The target is an endonuclease/exonuclease/phosphatase family protein from Gammaproteobacteria. Its binding site combines an exposed strand edge and a hydrophobic patch with polar helices and loops.

Target sequence: MRIISFNLEGIQKAKEKGFFTWVAQQDADIICLQNTNADEYQIETSDFNLKDYEPYCFSAADASVGGVAIYSRIPPKAIIRGLGFELADNAGCYIQADFDKVSIASLLLPDAVSQQVSGLNNKYSLADKQHFLTQYASYLEKQKRKRREFLICGSWYIAHQKIDVADWRTQQEQSGFLLEERNWLSYLNDEVGLLDTYREVDREAGKYSWWPSAEAKEKNQGCRYDYTLATQGMRHTVLSAGIYAGQAFSSHAPVIVDYDWELMT

Starting minibinder, 82 residues: MLDVELVKEYSDDDIDLEELKKFLKKQAKRNKNSPDIDWSLKYGNYIIEQKKISEDEFEFRFIVKRLDDKEVVFEFVLKEEK

In silico complex, binder last:
């Protein structure tokens, strides 16, 4: 099973940069997209079709900002939109596709990082992000009780460890690498039991998914903000991973993970 | 046709090198449309780094490391030939 996760920073902009041409060649089973910046009518047009895939999306209340989607080759049993709290559901931040024994989600966590790369609208305060983290942790503690596996593909806007940031000394004072944000991810790992699927097969430094500029990308001065968290039953299914840092479709890079898993409805 | 050659041995690790070559060929075919990705591959208790070594040809270096100590044990080169 191949899953691709990618923060579009606008579905139209990413299309113009060649994302849909590239992704159509990758033989993915599931494509999880964040920051669609489009409503359902725009996404469901022929301009954003992928042959053999069906799109499922959840747009923000202001559809010009935020939103998430899943393109799937296999029809899911159910689609869940939102997390059941206002900050998340107004932002269009979460969509989940349920299959036989696994649920696969696309998550856009609030971005409180102060930057102007790729035309991102930073509408979230640090307090909004902290509120989201608290509410989402409570949601995930309830999800832990369910007897099924989860794969949460996301743009988390948190780099977990020093290995995940090129300039960690500078970044530790900013949202995206604050100690409290890193501790929240450690809580998810240690207490909720969610593992980072990329780090199951790649434990090297210099592996990033986001850069603040084209110049920063050329120097590989980035952060790993994009990854998939998984329930413990998925640990030994992770076969391979890669980050496509070649052609730029946004300020983020597509993350590809392969699993020894047969996706069924 | 894909050709896989063992180019360096660093260890006496008891691994079936012919089965490993088959695995490397399979992964290269699967990933043929993403040649610019430095893939990280799991193979038992090993991690294999796939690195592009030519801009013009379908050619990769595979660096095989133990999962536990990160020691490099083997290197292979894969080429697409006539």

Binder S40 and K42, in strand 2, form backbone hydrogen bonds with target A241 and L239, while binder I37 and W39 cover the adjacent patch. All structures and binding changes here are computed, not measured experimentally. Each candidate is built from, and compared with, the best design so far, called the parent sequence.

## Candidate 1: R30L

R30L, in helix 1, is predicted to weaken binding. Arginine forms a salt bridge with target D258, despite lying near the positive target R2. Leucine only grazes both, suggesting that the bridge outweighs the repulsion. Binder K42 also loses its packing against target L239.

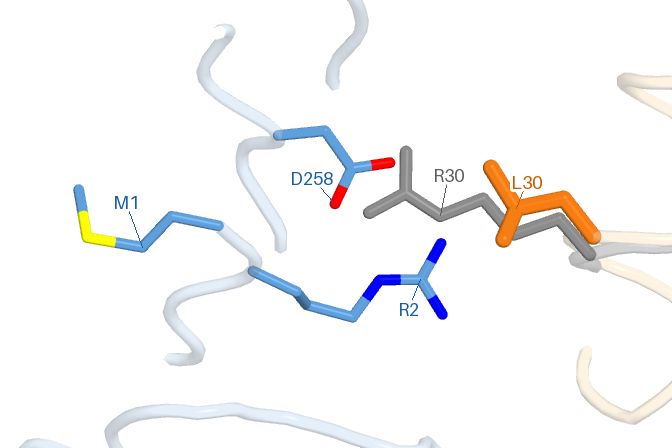
R30L, old side chain gray and new orange, with target M1, R2 and D258 in blue. Only one of the repeated predictions is pictured each time, with dashes for its possible hydrogen bonds; the text goes by what most predictions agree on, which may be fewer bonds.

## Candidate 2: L67I

The loop swap L67I is predicted to be neutral. Leucine has no consistent target contact and its isomer merely brushes target R203, so little changes. The parent sequence keeps leucine.

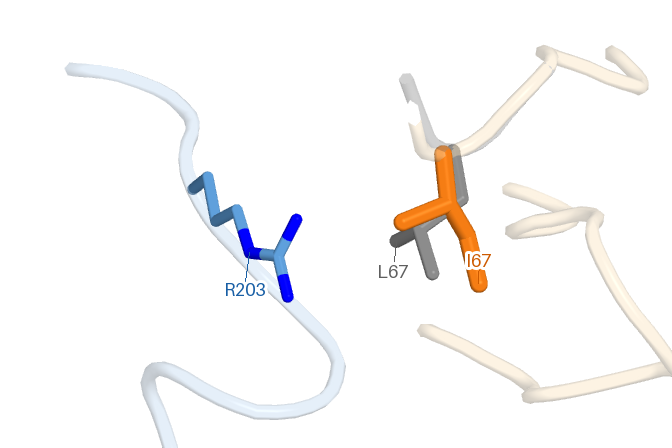
L67I beside target R203.

## Candidate 3: N33F

With N33F, the modelled interaction gets weaker. This loop asparagine hydrogen-bonds to the backbone of target Q25, and its own backbone bonds to target Q26. Phenylalanine still rests against Q25 but makes neither bond, which probably explains the cost.

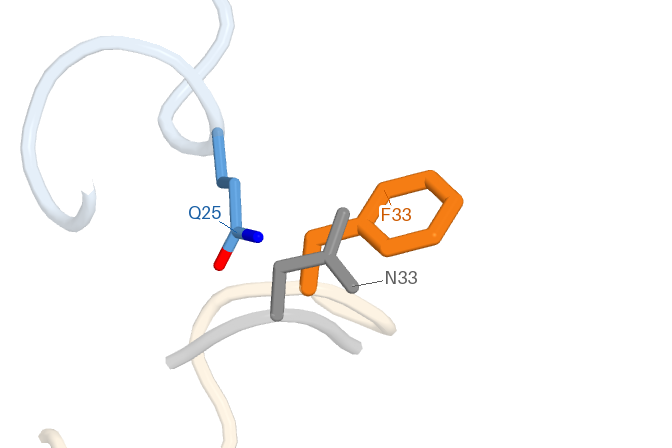
N33F beside target Q25.

## Candidate 4: D38Y and I47L

Together, D38Y and I47L are strongly disfavored by the calculation. Loop position 38 still skims target A241 and G242, and position 47, in strand 3, still meets target V201. However, binder S40 loses its hydrogen bond to the V201 backbone, and binder K42 its packing against target L239. Strand 2 may sit less well, though neither swap can be singled out.

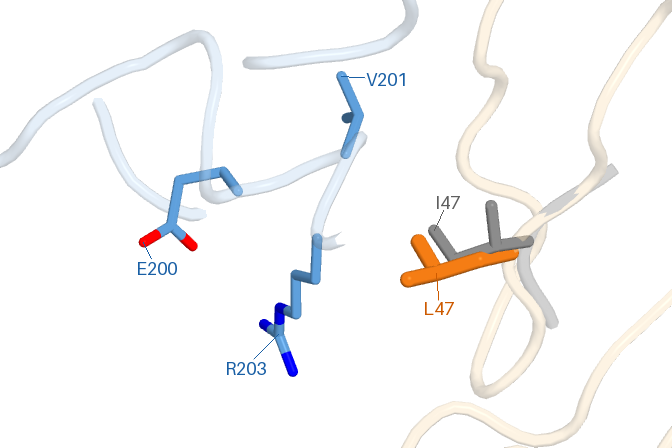
I47L with target E200, V201 and R203.

## Candidate 5: D36G

D36G leaves predicted binding about the same and is not kept. Both aspartate and glycine make only glancing contact with target Y244, so this loop carboxylate appears dispensable.

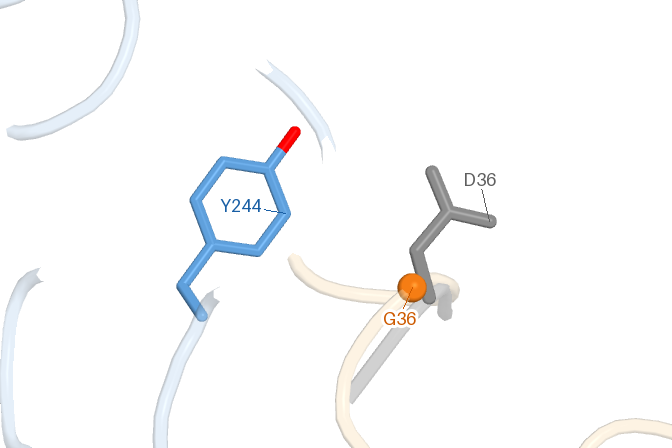
D36G beside target Y244.

## Candidate 6: R30V and L67I

Combining R30V with L67I weakens the modelled interaction. Valine grazes target R2 and cannot form the salt bridge to target D258, while isoleucine again brushes target R203. Since L67I alone is neutral, R30V is the likelier cause.

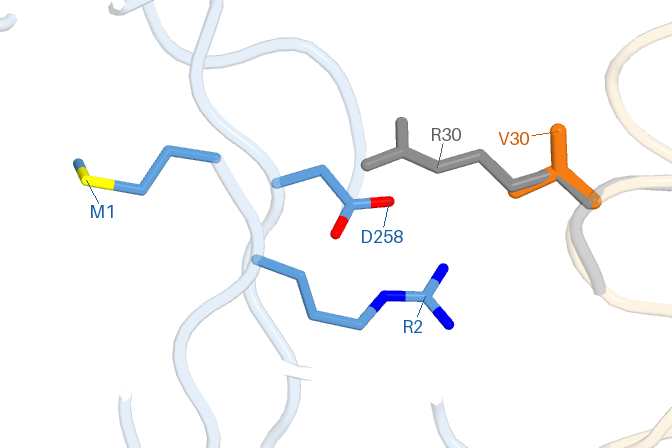
R30V with target M1, R2 and D258.

## Candidate 7: R30L and D36E

R30L paired with D36E is predicted to be deleterious. The longer glutamate now packs against target Y244, but that apparently cannot compensate for leucine giving up the salt bridge to target D258.

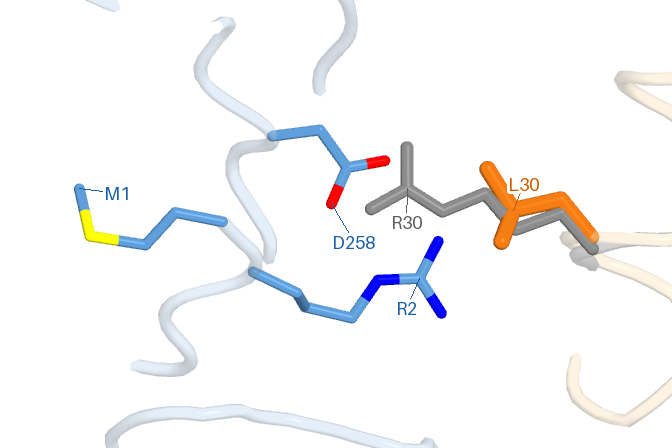
R30L with target M1, R2 and D258.

## Candidate 8: I37K and L67K

I37K with L67K is predicted to weaken binding greatly. The binder can no longer be placed reliably, so its new contacts are unknown. Loop residue I37 normally lies against target G242 and Y244, where a charge would plausibly be costly, but L67K may contribute too.

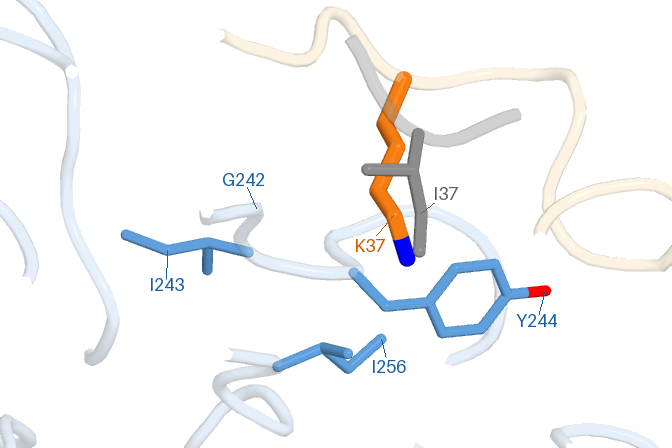
I37K with target G242, I243, Y244 and I256.

## Candidate 9: L41H

With L41H, the modelled interaction gets stronger. Leucine in strand 2 scarcely reaches target L239 and S240, whereas histidine packs against S240 and hydrogen-bonds to it. A polar ring likely suits this serine better than a hydrocarbon does.

Elsewhere, binder W39 gains contact with target R2, binder L67 settles against target R203, and binder K70 bonds to the R203 backbone, although binder K42 stops packing against L239. This candidate becomes the parent sequence.

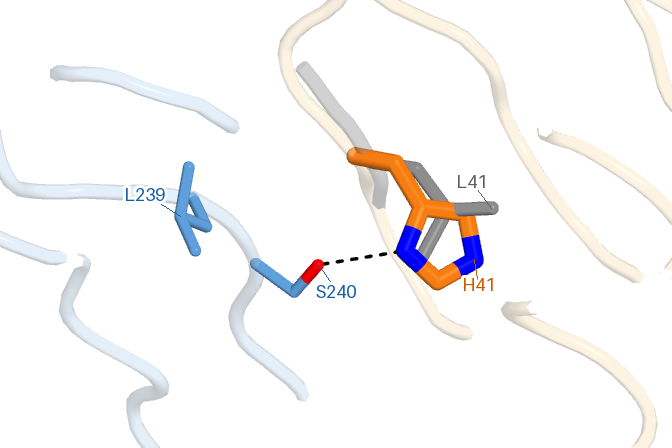
L41H with target L239 and S240.

## Candidate 10: W39F

W39F, in strand 2, makes no clear difference to predicted binding. The smaller ring loses target R2 but still covers target A241, G242 and I256, so either aromatic seems adequate. Binder S40 trades its hydrogen bond to target V201 for one to target D202, while binder N33 loses its bond to target Q26 and binder L67 its packing against target R203. Tryptophan stays.

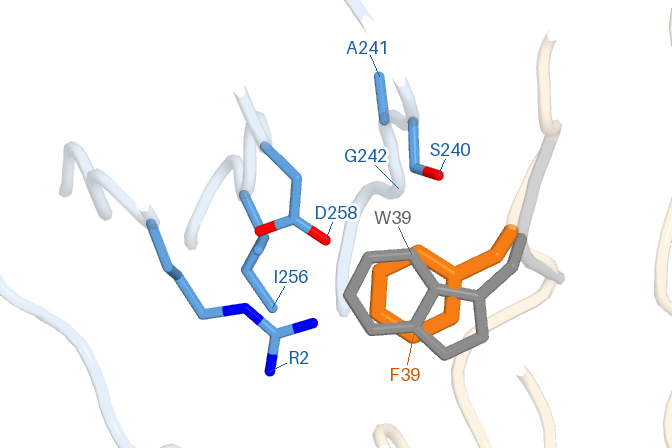
W39F with target R2, S240, A241, G242, I256 and D258.

## Candidate 11: K70F

The calculation is indifferent to K70F. This loop position exchanges a hydrogen bond to the backbone of target R203 for packing against that residue. Binder K42 and E49 gain packing against target L239 and E204, respectively, while binder L67 loses its own against R203. The changes seem to cancel, and lysine stays.

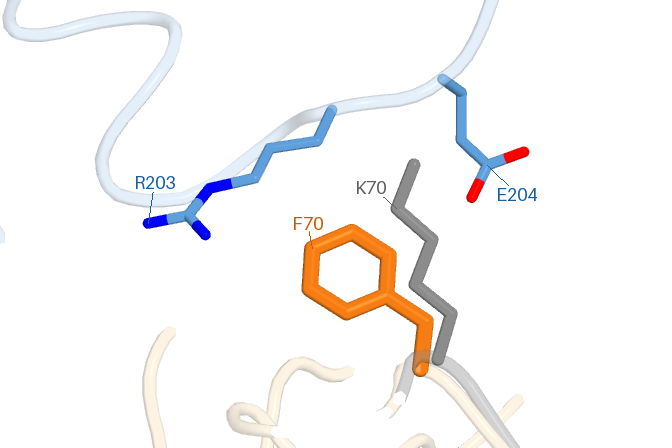
K70F with target R203 and E204.

## Candidate 12: N33G and K42P

N33G plus K42P is predicted to be highly deleterious, and no trustworthy bound arrangement emerges. Proline lacks the amide hydrogen used in strand pairing, so it could disrupt the backbone bond with target L239. Glycine removes the side chain that rests on target Q25. Either or both could be responsible.

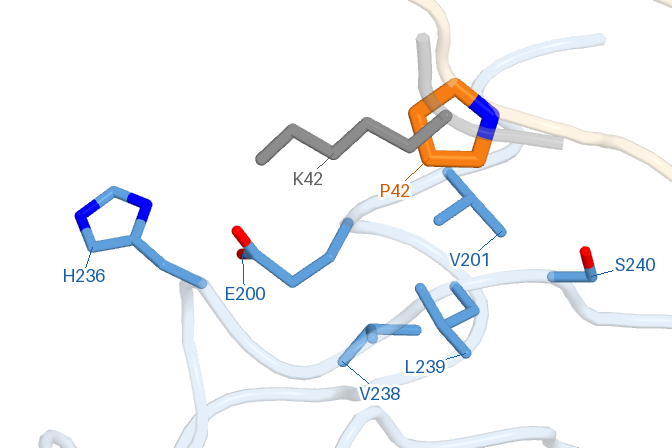
K42P with target E200, V201, H236, V238, L239 and S240.

## Candidate 13: K42R and K52M

K42R with K52M is predicted to strengthen binding. Arginine keeps the backbone bond to target L239 and adds packing against it, while binder W39 loses contact with target R2. Position 52, in strand 3, has no lasting target contact before or after. The added packing is a plausible explanation, but neither swap is tested alone. Both enter the parent sequence.

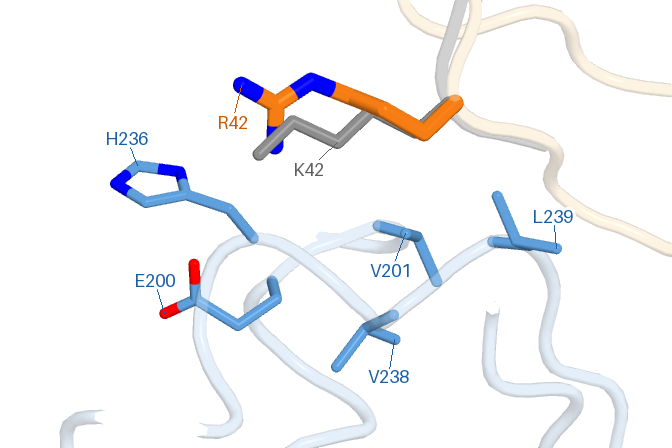
K42R with target E200, V201, H236, V238 and L239.

## Candidate 14: R30K and D36R

With R30K and D36R, the modelled interaction gets much weaker. Lysine keeps the salt bridge to target D258 and remains near target R2, while position 36 still only skims target Y244 and G246. These contacts do not explain the drop or show which swap causes it.

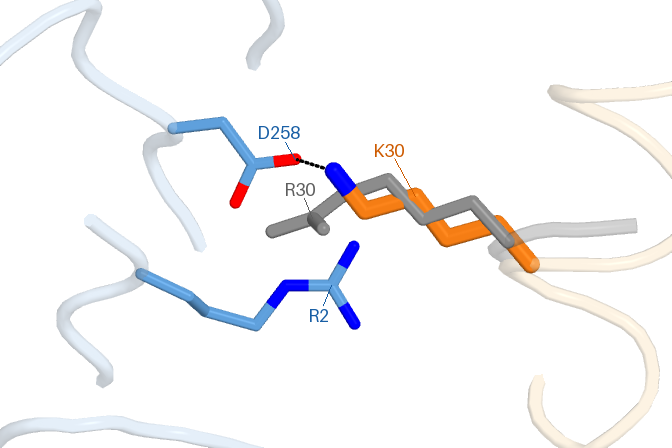
R30K with target R2 and D258.

## Candidate 15: K65P

The calculation strongly disfavors K65P. The lysine's salt bridge to target E204 disappears, and proline, which may also distort strand 4, only grazes target R203. Binder K70 takes over the bridge to E204, and binder R42 gains packing against target V201 and a bond to the backbone of target V238, but these do not make up the loss.

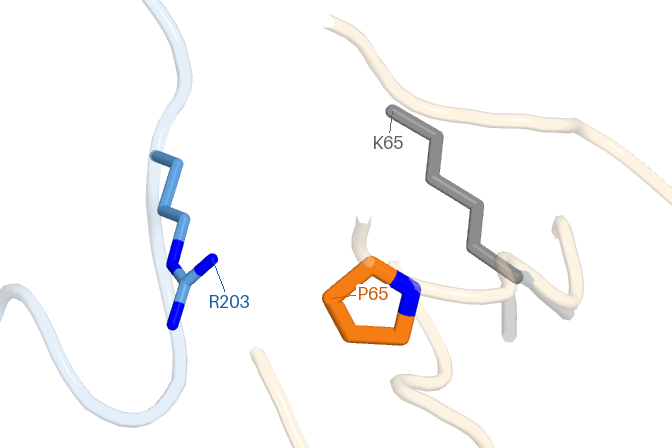
K65P near target R203, with the old binder superimposed on the new pose.

## What the target wants

The best design carries L41H, K42R and K52M. Its interface is confidently modelled, and it is predicted to bind more strongly than the starting design.

Final sequence: MLDVELVKEYSDDDIDLEELKKFLKKQAKRNKNSPDIDWSHRYGNYIIEQKMISEDEFEFRFIVKRLDDKEVVFEFVLKEEK

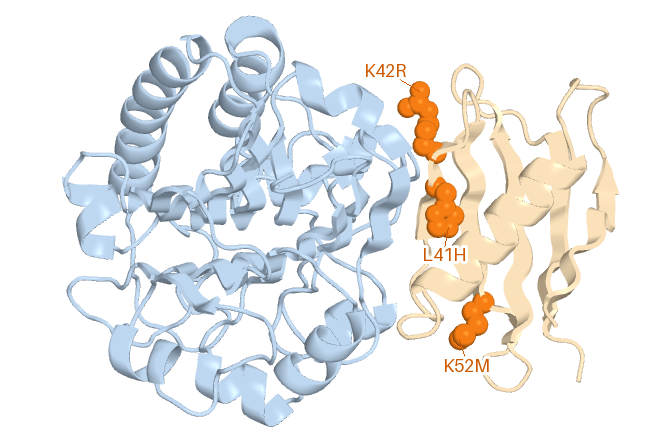
The final complex, target pale blue and binder pale orange, with side chains that differ from the start as orange spheres.

The predictions favor a binder strand paired with target L239 and A241 through the backbone at positions 42 and 40. Beside it, they favor a hydrophobic residue at 37 and an aromatic at 39, either tryptophan or phenylalanine. Histidine at 41 suits target S240, and arginine at 42 is favored in combination with methionine at 52.

Around this core, the preferred polar contacts are binder R30 with target D258, binder N33 with target Q25 and Q26, and binder K65 with target E204. Binder loop positions 36, 67 and 70 tolerate glycine, isoleucine and phenylalanine, respectively.

The calculations argue against hydrophobic replacements at 30 or 33 and proline in the contacting strands. They also disfavor I37K with L67K, D38Y with I47L, and R30K with D36R, though the evidence there, as for proline at 42, comes only from paired swaps.